# Mutational analysis of a minibinder against an Imm-5-like protein

The surface that the binder covers on its target, an Imm-5-like domain-containing protein from Erysipelotrichaceae, is formed by several helices and by loops near both ends of the chain. It presents a mixture of charged, polar and hydrophobic side chains.

Target sequence: MAKLRKMLGDVNGQECMDMMHLIDTQSKETLAAWALSYVKEYYTKIYTSSCLNETMNMVKCCLEKEITVKELKPYLKTARDDVKTINDPVDVAASRAIATACAILQTPSNALGFLFYGAAATAYHEAGTEAEQAVYEEYGRNEFCRAYRSLKQVAIENEEHPVNIKWRC

Starting minibinder, 66 residues: QEELDEDEIEEAEDFADDVVDDAFGDDDDDGVSEAEKEAWKKFLRSLIRSGKLKNYYFDALRILSN

In silico complex, binder last:
Amino acid sequence: MAKLRKMLGDVNGQECMDMMHLIDTQSKETLAAWALSYVKEYYTKIYTSSCLNETMNMVKCCLEKEITVKELKPYLKTARDDVKTINDPVDVAASRAIATACAILQTPSNALGFLFYGAAATAYHEAGTEAEQAVYEEYGRNEFCRAYRSLKQVAIENEEHPVNIKWRC
Amino acid sequence: QEELDEDEIEEAEDFADDVVDDAFGDDDDDGVSEAEKEAWKKFLRSLIRSGKLKNYYFDALRILSN
Repeated sequence: MAKLRKMLGDVNGQECMDMMHLIDTQSKETLAAWALSYVKEYYTKIYTSSCLNETMNMVKCCLEKEITVKELKPYLKTARDDVKTINDPVDVAASRAIATACAILQTPSNALGFLFYGAAATAYHEAGTEAEQAVYEEYGRNEFCRAYRSLKQVAIENEEHPVNIKWRC
Repeated sequence: QEELDEDEIEEAEDFADDVVDDAFGDDDDDGVSEAEKEAWKKFLRSLIRSGKLKNYYFDALRILSN
């Protein structure tokens, strides 16, 4: 069990492409607020820490304009570095998911990236770590579908400043 | 095209390293050795420093998937 991948999902799959298209219609602020709520609903129950909870609080402060993105950056770096102390691969995946979602205001493409980690954490939490690969592939597709529906519920039509991510170089 | 400063480059390199480590399991299970992972990390770092890798999570995932 110690050799589990921490990311699931198919970057070339339709579910990821649908997420990319939806993400591109939204501002980084809408995406960051959505992702913060999403990780609190689905991933913190798998694993969280005082470091991650503080980082999530700082993202909220940044969305509320109480701190700047420059002031947020040290918290993002600490959260990423703290993950390196975790041994359980399921807890690593959940931690990476939360930390990556917290970085959206700095790097908006993280609004897709955190889901690869969250898909792994969810799959292992729900199906265990000894399931067949096809089970994990279905969990990956389902996680991106769940995220799509979740973002769609809060998406703002005709956002004034949508992200314009170059998903391919 | 806006040029990344050194702090942004180092953060991009750290993210690319994490993607390589996180996308594969250990070499015994996935067929990707630690030496191969290190080679991929060096390659992705060179793309970042040359400005050729702009959305490094997904470009890295696409490169590693092929």

Each variant is made from, and compared with, the best design so far, called the current lead. All structures and effects come from comparing computed interfaces, and none is measured.

## Binder helices 1 and 3

The first lead is the starting design, which cannot be placed reliably on the target. E11P/F15D/F58L is of interest because it is predicted to impair binding. This variant has no dependable pose either, so contacts offer no explanation. In general terms, proline at binder position 11 could disrupt helix 1, while the other mutations remove aromatic rings from helices 1 and 3.

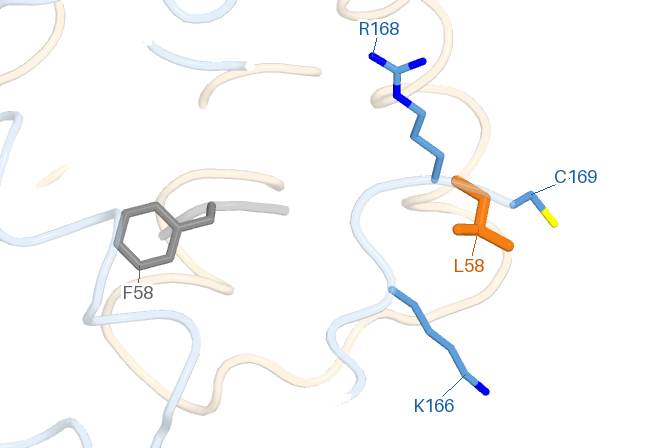
F58L near target Lys166, Arg168 and Cys169, with the old binder laid onto the new pose; old side chains are gray, new ones orange and target residues blue. Throughout, dashed lines are the polar contacts of just the one model drawn; the text counts only contacts that most of the models share.

Between the current lead and the E11K/D28L/L53A variant, the better predicted binder is the lead. The mutations reverse a charge in helix 1, make an acidic loop position hydrophobic and shorten a loop leucine. With both poses uncertain, the cause of the decline is unknown.

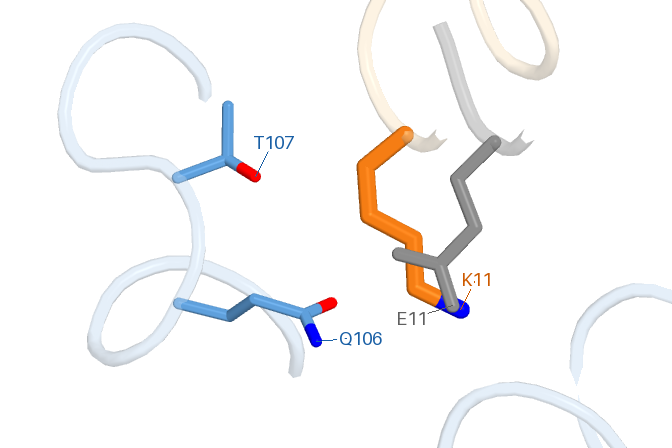
E11K beside target Gln106 and Thr107.

Predicted binding after D14H/D22W/N55L/F58M is about the same. Binder helix 1 exchanges two acids for rings, a loop asparagine becomes leucine, and helix 3 receives a flexible methionine. No defined binding mode emerges, and the starting design remains the lead.

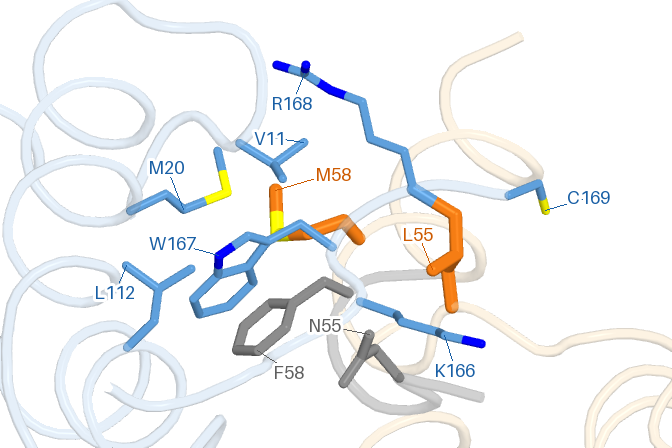
F58M and N55L, with target Val11, Met20, Leu112 and Trp167.

With D18P/L61G/R62I, modelled binding comes out weaker than for the current lead. The placement is again unresolved. Proline and glycine both tend to destabilize helices, so damage to binder helices 1 and 3 is a possible cause.

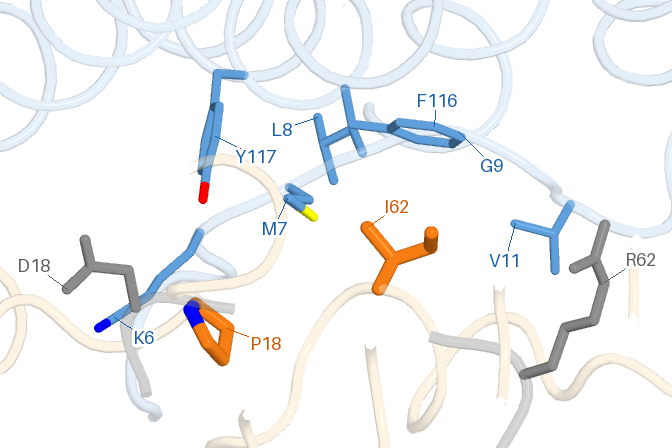
D18P and R62I, with target Lys6, Met7, Val11, Phe116 and Tyr117.

Against the target, the E11Y/D29E/Y57H variant is predicted to perform far better than the current lead, and replaces it. The binder now takes a defined position. Its Tyr11 lies against target Arg80 and Thr107 and hydrogen-bonds to Asn110, a combination suited to a ring tipped with a hydroxyl. In binder helix 3, His57 rests on target Gly113 and Phe116, whereas Glu29, in a binder loop, finds no lasting partner. Positions 11 and 57 are thus the likelier contributors, although neither is tested alone.

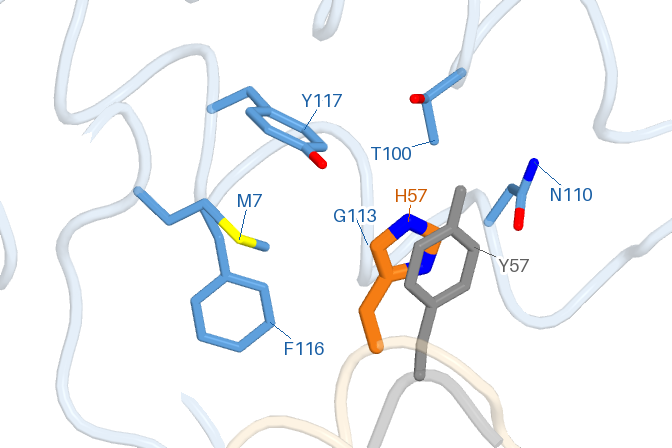
Y57H among target Met7, Asn110, Gly113, Phe116 and Tyr117.

## The target's basic residues and the surface around Met7

On introducing E10R/D14F/V19N/D22S, predicted binding drops sharply, and the pose becomes uncertain. All four positions lie in helix 1. In the lead, binder Glu10 and Asp14 form salt bridges with target Lys77 and Arg80, respectively, and binder Val19 touches target Met7. Binder Asp22 pairs with target Arg96 and hydrogen-bonds to Tyr117 and, backbone to backbone, to Lys6. Removing acids from this basic surface probably costs more than is gained by relieving the repulsion between binder Asp14 and target Asp81.

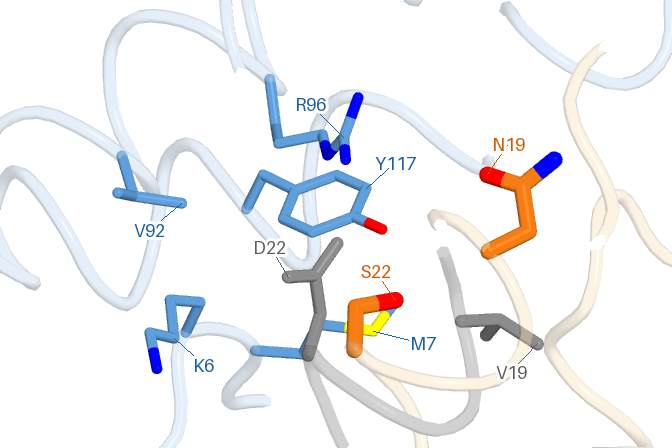
D22S and V19N, laid onto the earlier design's pose, with target Lys6, Met7, Arg96 and Tyr117.

D7A/V19I/K54I/L61F merits attention because it weakens computed binding. Binder Ile19 keeps the contact with target Met7, and binder Phe61 adds target Leu8 to the contacts that leucine makes with Met7, Val11 and Phe116. Binder position 54 stays peripheral. Ala7, however, gives up the binder's salt bridge to target Lys73, and binder Tyr11 loses its hydrogen bond to target Asn110. The added hydrophobic bulk appears not to compensate.

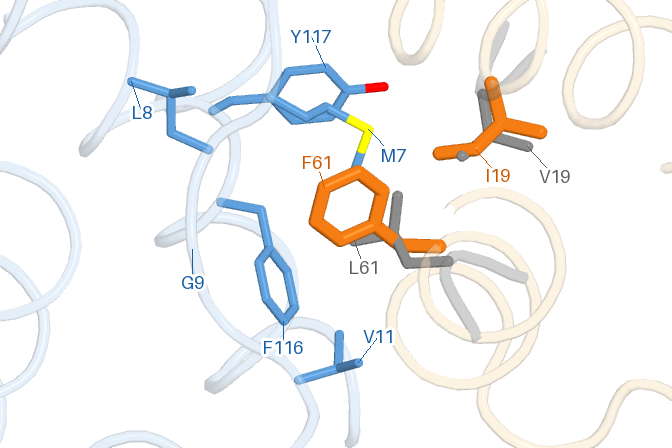
L61F and V19I, with target Met7, Leu8, Val11 and Phe116.

Of the current lead and the D26S/D27E/H57L variant, the lead is expected to bind better. Binder Leu57 reaches target Met7 and Tyr117 in addition to Gly113 and Phe116. In the binder loop, however, Ser26 loses the salt bridge to target Lys6, and position 27 its faint contact with target Lys3. Helix 1 also loses its salt bridge to target Lys77 and its hydrogen bond to Asn110. These losses may outweigh new salt bridges elsewhere.

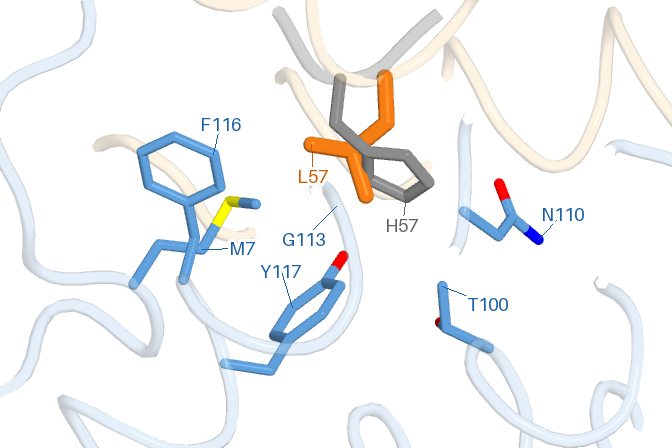
H57L among target Met7, Gly113, Phe116 and Tyr117.

Modelled binding after Y11N/D22Q/F24L is much weaker, and the binder shifts. Its Asn11 still touches target Arg80 but misses Thr107 and Asn110. Binder Gln22 retains only the packing against target Met7, and Leu24 loses a marginal contact with target Arg5. A neutral amide cannot form a salt bridge, and the loss of polar attachments at two separate points on helix 1 plausibly explains the decline.

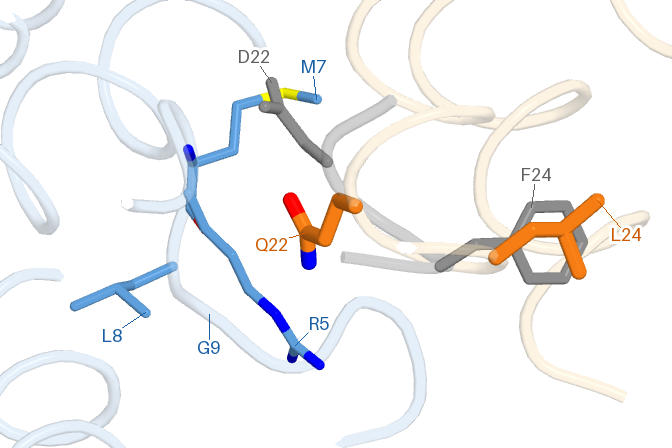
D22Q and F24L near target Arg5, Met7 and Leu8, with the old binder laid onto the new pose.

## The target's terminal loops

With D22G/D26R/F58Y, predicted binding comes out weaker than for the current lead, and the pose moves. In place of the aspartate's network, binder Gly22 makes only a backbone hydrogen bond to target Arg5. Binder Arg26 trades a salt bridge with target Lys6 for a position beside Arg5, where the like charges probably repel. At binder position 58, tyrosine keeps phenylalanine's contacts with target Val11, Met20, Trp167 and Arg168, but loses Leu112.

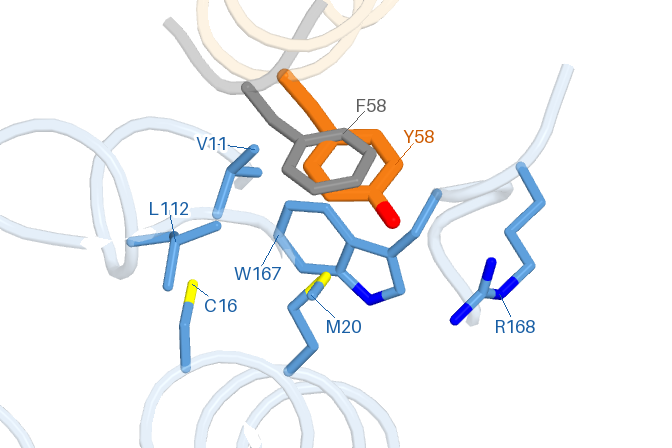
F58Y among target Val11, Met20, Leu112, Trp167 and Arg168.

The D21E/K54D/R62F variant is predicted to perform far worse against the target than the current lead. Binder position 21 has no stable contact before or after, and position 54 only grazes the target's C-terminal loop. Binder Phe62 removes a positive charge near target Arg168, yet merely brushes Val11, against which the arginine packs. Binder His57 also loses contact with target Phe116. These modest changes do not account for so large an effect.

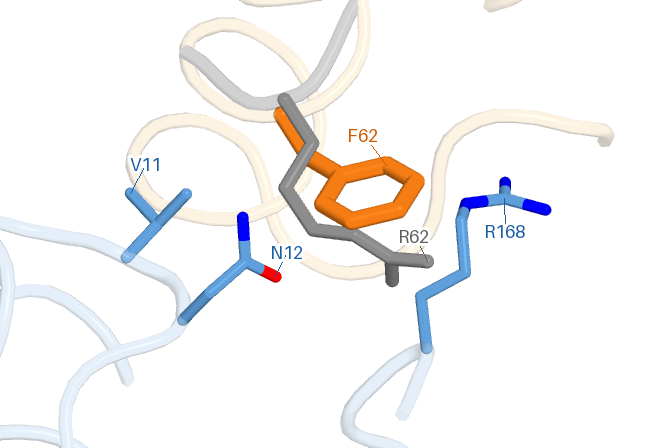
R62F beside target Val11, Asn12 and Arg168.

## Helix 1 and its adjoining loops

When Y11S/V19Y/G25Y/K54I is tried, computed binding falls. Binder Ser11 hydrogen-bonds to target Arg80 but no longer reaches Thr107 or Asn110. Binder Tyr19, Tyr25 and Ile54 all find surfaces to rest on: target Met7, Lys3 with Arg5, and Lys166, respectively. The pose shifts, however, and binder Asp22 loses its backbone bond to target Lys6 and its contact with Met7. The extra packing may come at the expense of more useful interactions.

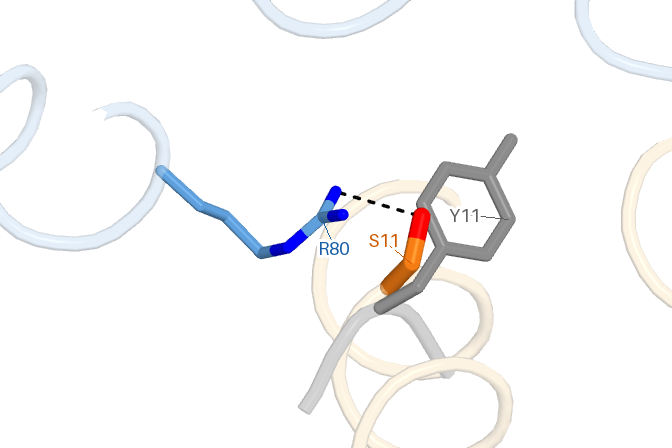
Y11S beside target Arg80, with the old binder laid onto the new pose.

Y11Q/G25A/D26E deserves a look because it improves predicted binding, and it becomes the current lead. Binder Gln11 preserves the packing against target Arg80 and the hydrogen bond to Asn110, suggesting that reach and polarity matter more here than a ring. Where glycine only skims the target, binder Ala25 touches target Lys3 and bonds to it backbone to backbone. Binder Glu26 gives up the salt bridge to target Lys6.

The pose also shifts, so that binder Glu8 engages target Gln106 and Thr107 and binder Glu10 gains a salt bridge to target Arg80, while the contacts of binder Asp18 and Asp22 rearrange. The benefit may belong to this arrangement as a whole.

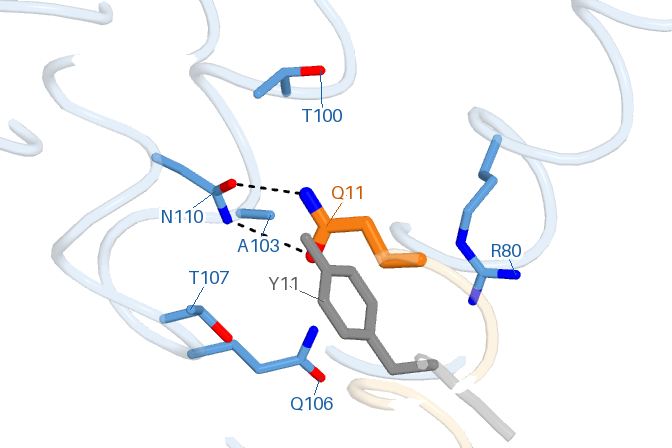
Y11Q among target Arg80, Gln106, Thr107 and Asn110.

Between the current lead and D5I/E10D/F15M, the lead is by far the better predicted binder. Binder Ile5 exchanges a salt bridge with target Lys73 for contact with Gln106. Binder Asp10 keeps its charge but loses glutamate's salt bridges to target Lys77 and Arg80, perhaps because it is one methylene shorter. Binder Met15 stays on target Tyr117 but moves from Met7 to Thr100, and binder His57 loses hydrogen bonds to target Ser109 and Asn110.

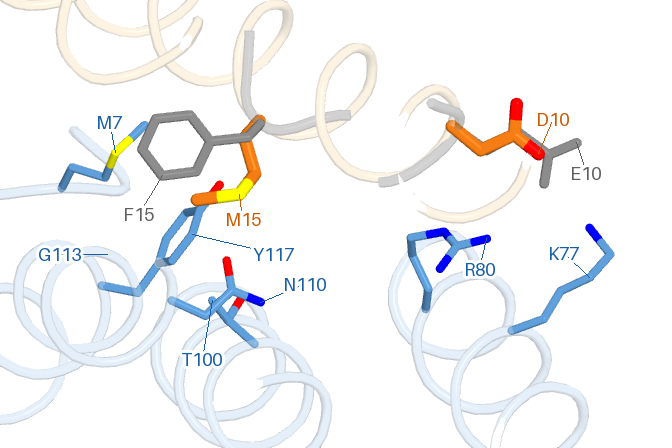
F15M and E10D, with target Met7, Lys77, Arg80, Thr100 and Tyr117.

Binding after Q11A/F15Q/D22N is expected to be much weaker. Binder Ala11 cannot maintain the hydrogen bond to target Asn110. Binder Gln15 forms one instead, but forfeits phenylalanine's packing against target Met7 and Tyr117. Binder Asn22 bonds to the target backbone at Met7 alone, whereas aspartate also holds Lys6, probably because both carboxylate oxygens can accept hydrogen bonds. Any of these losses could contribute.

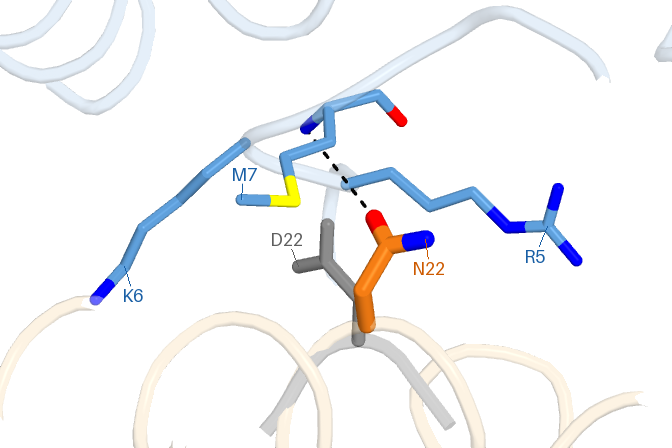
D22N beside target Arg5, Lys6 and Met7.

## The region around target Asn110 and Tyr117, and the binder's periphery

With D7Q/D18A/Y56E, computed binding comes out far weaker than for the current lead, and no reliable pose remains. In the lead, binder Asp7 makes only glancing contacts, and binder Tyr56 hydrogen-bonds to target Asn110. Binder Asp18 is more deeply involved, forming salt bridges with target Lys6 and Arg96 and a hydrogen bond to Tyr117. Its removal is a plausible cause, though the three effects cannot be separated.

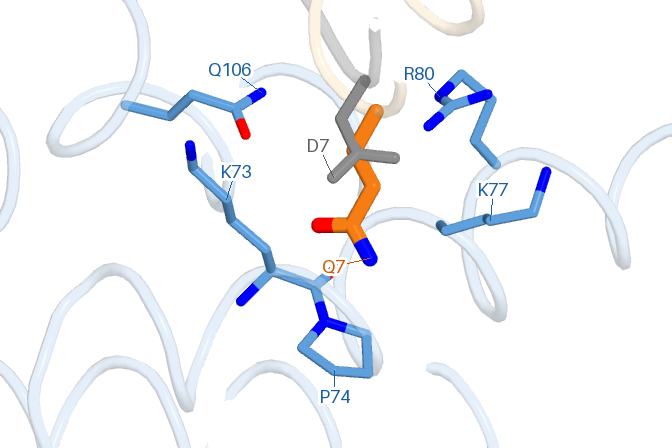
D7Q, laid onto the earlier design's pose, near target Lys73, Lys77, Arg80 and Gln106.

Against the target, E36K/Y56P/H57L/L64M is predicted to outperform the current lead, and is carried forward. The mutated sites do not explain this. Binder Lys36 and Met64 have no persistent target contacts, Pro56 loses the bond to target Asn110, and Leu57 only brushes target Ser109 and Asn110, to which histidine bonds. The gain may be indirect, since binder Phe15 now meets target Gly113 and binder Glu29 pairs with target Lys3. H57L also occurs in an earlier, weaker variant, so it cannot be credited alone.

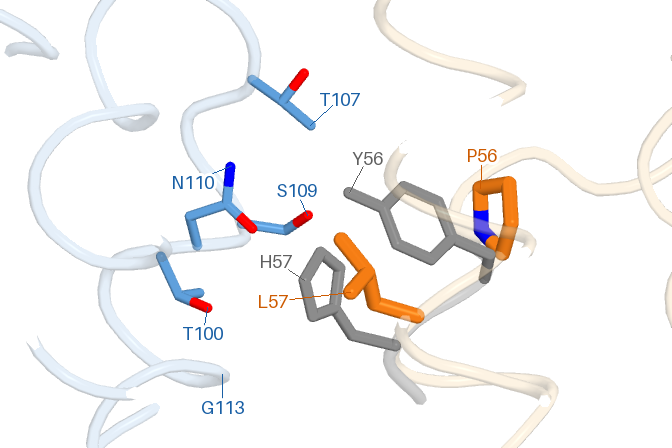
H57L and Y56P, with target Thr107, Ser109, Asn110 and Gly113.

On introducing D27E/S33T/R45K, modelled binding rises, and this variant becomes the lead. The mutations are conservative, lie in a binder loop and helix 2, and make no sustained contact with the target. Elsewhere, binder Gln11 takes over from Glu8 in bonding to target Thr107, and binder Asp14 moves its packing from target Lys84 to Arg80, close to the like-charged Asp81. These mixed adjustments leave the improvement unexplained.

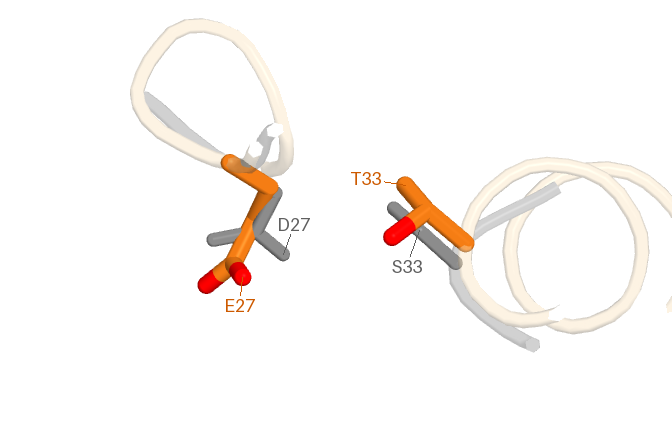
D27E and S33T, with no target residue near enough to be drawn.

## The interface as a whole

This last variant is the best design overall, with a confidently modelled interface and far better predicted binding than the start. It carries E11Q/G25A/D26E/D27E/D29E/S33T/E36K/R45K/Y56P/Y57L/L64M.

Final sequence: QEELDEDEIEQAEDFADDVVDDAFAEEDEDGVTEAKKEAWKKFLKSLIRSGKLKNPLFDALRIMSN

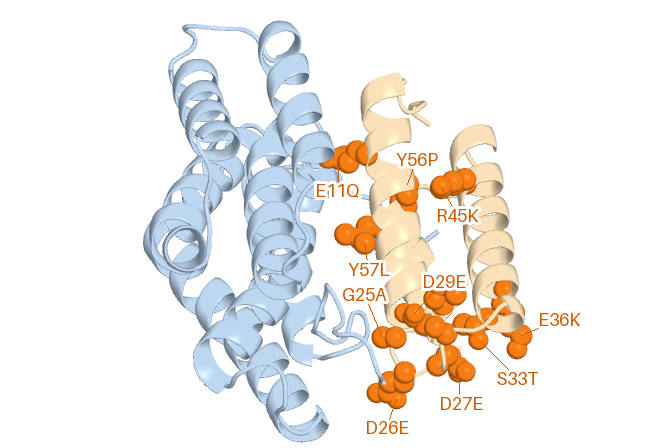
The final complex, with the target pale blue, the binder pale orange and side chains that differ from the start as orange spheres.

The predictions favor an acidic helix 1 and flanking loops, matched to the target's basic residues. Binder Asp5 pairs with target Lys73, Glu10 with target Lys77 and Arg80, Asp14 with target Arg80 and Lys84, and Asp18 with target Lys6 and Arg96. The target's N-terminal loop is further held by hydrogen bonds from binder Asp22 and Ala25 to its backbone, and by salt bridges from binder Asp21 and Glu29. At binder position 11, the favored side chains are glutamine and tyrosine, both long enough to hydrogen-bond to target Asn110.

Hydrophobic side chains carry much of the remaining modelled interface. Binder Phe15 covers target Thr100 and Tyr117, and binder Val19 meets target Met7. On binder helix 3, Leu57, Phe58 and Leu61 occupy the surface formed by target Val11, Leu112, Gly113, Phe116 and Trp167, with binder Arg62 bonding to the backbone of that tryptophan.

Because the mutations come in groups, individual preferences remain inferences. With that caution, the predictions disfavor removing or reversing the contacting acids, shortening the side chains at binder positions 10 and 11, replacing Phe15, and placing proline in helix 1. They favor keeping the polar network intact over adding hydrophobic bulk at its expense.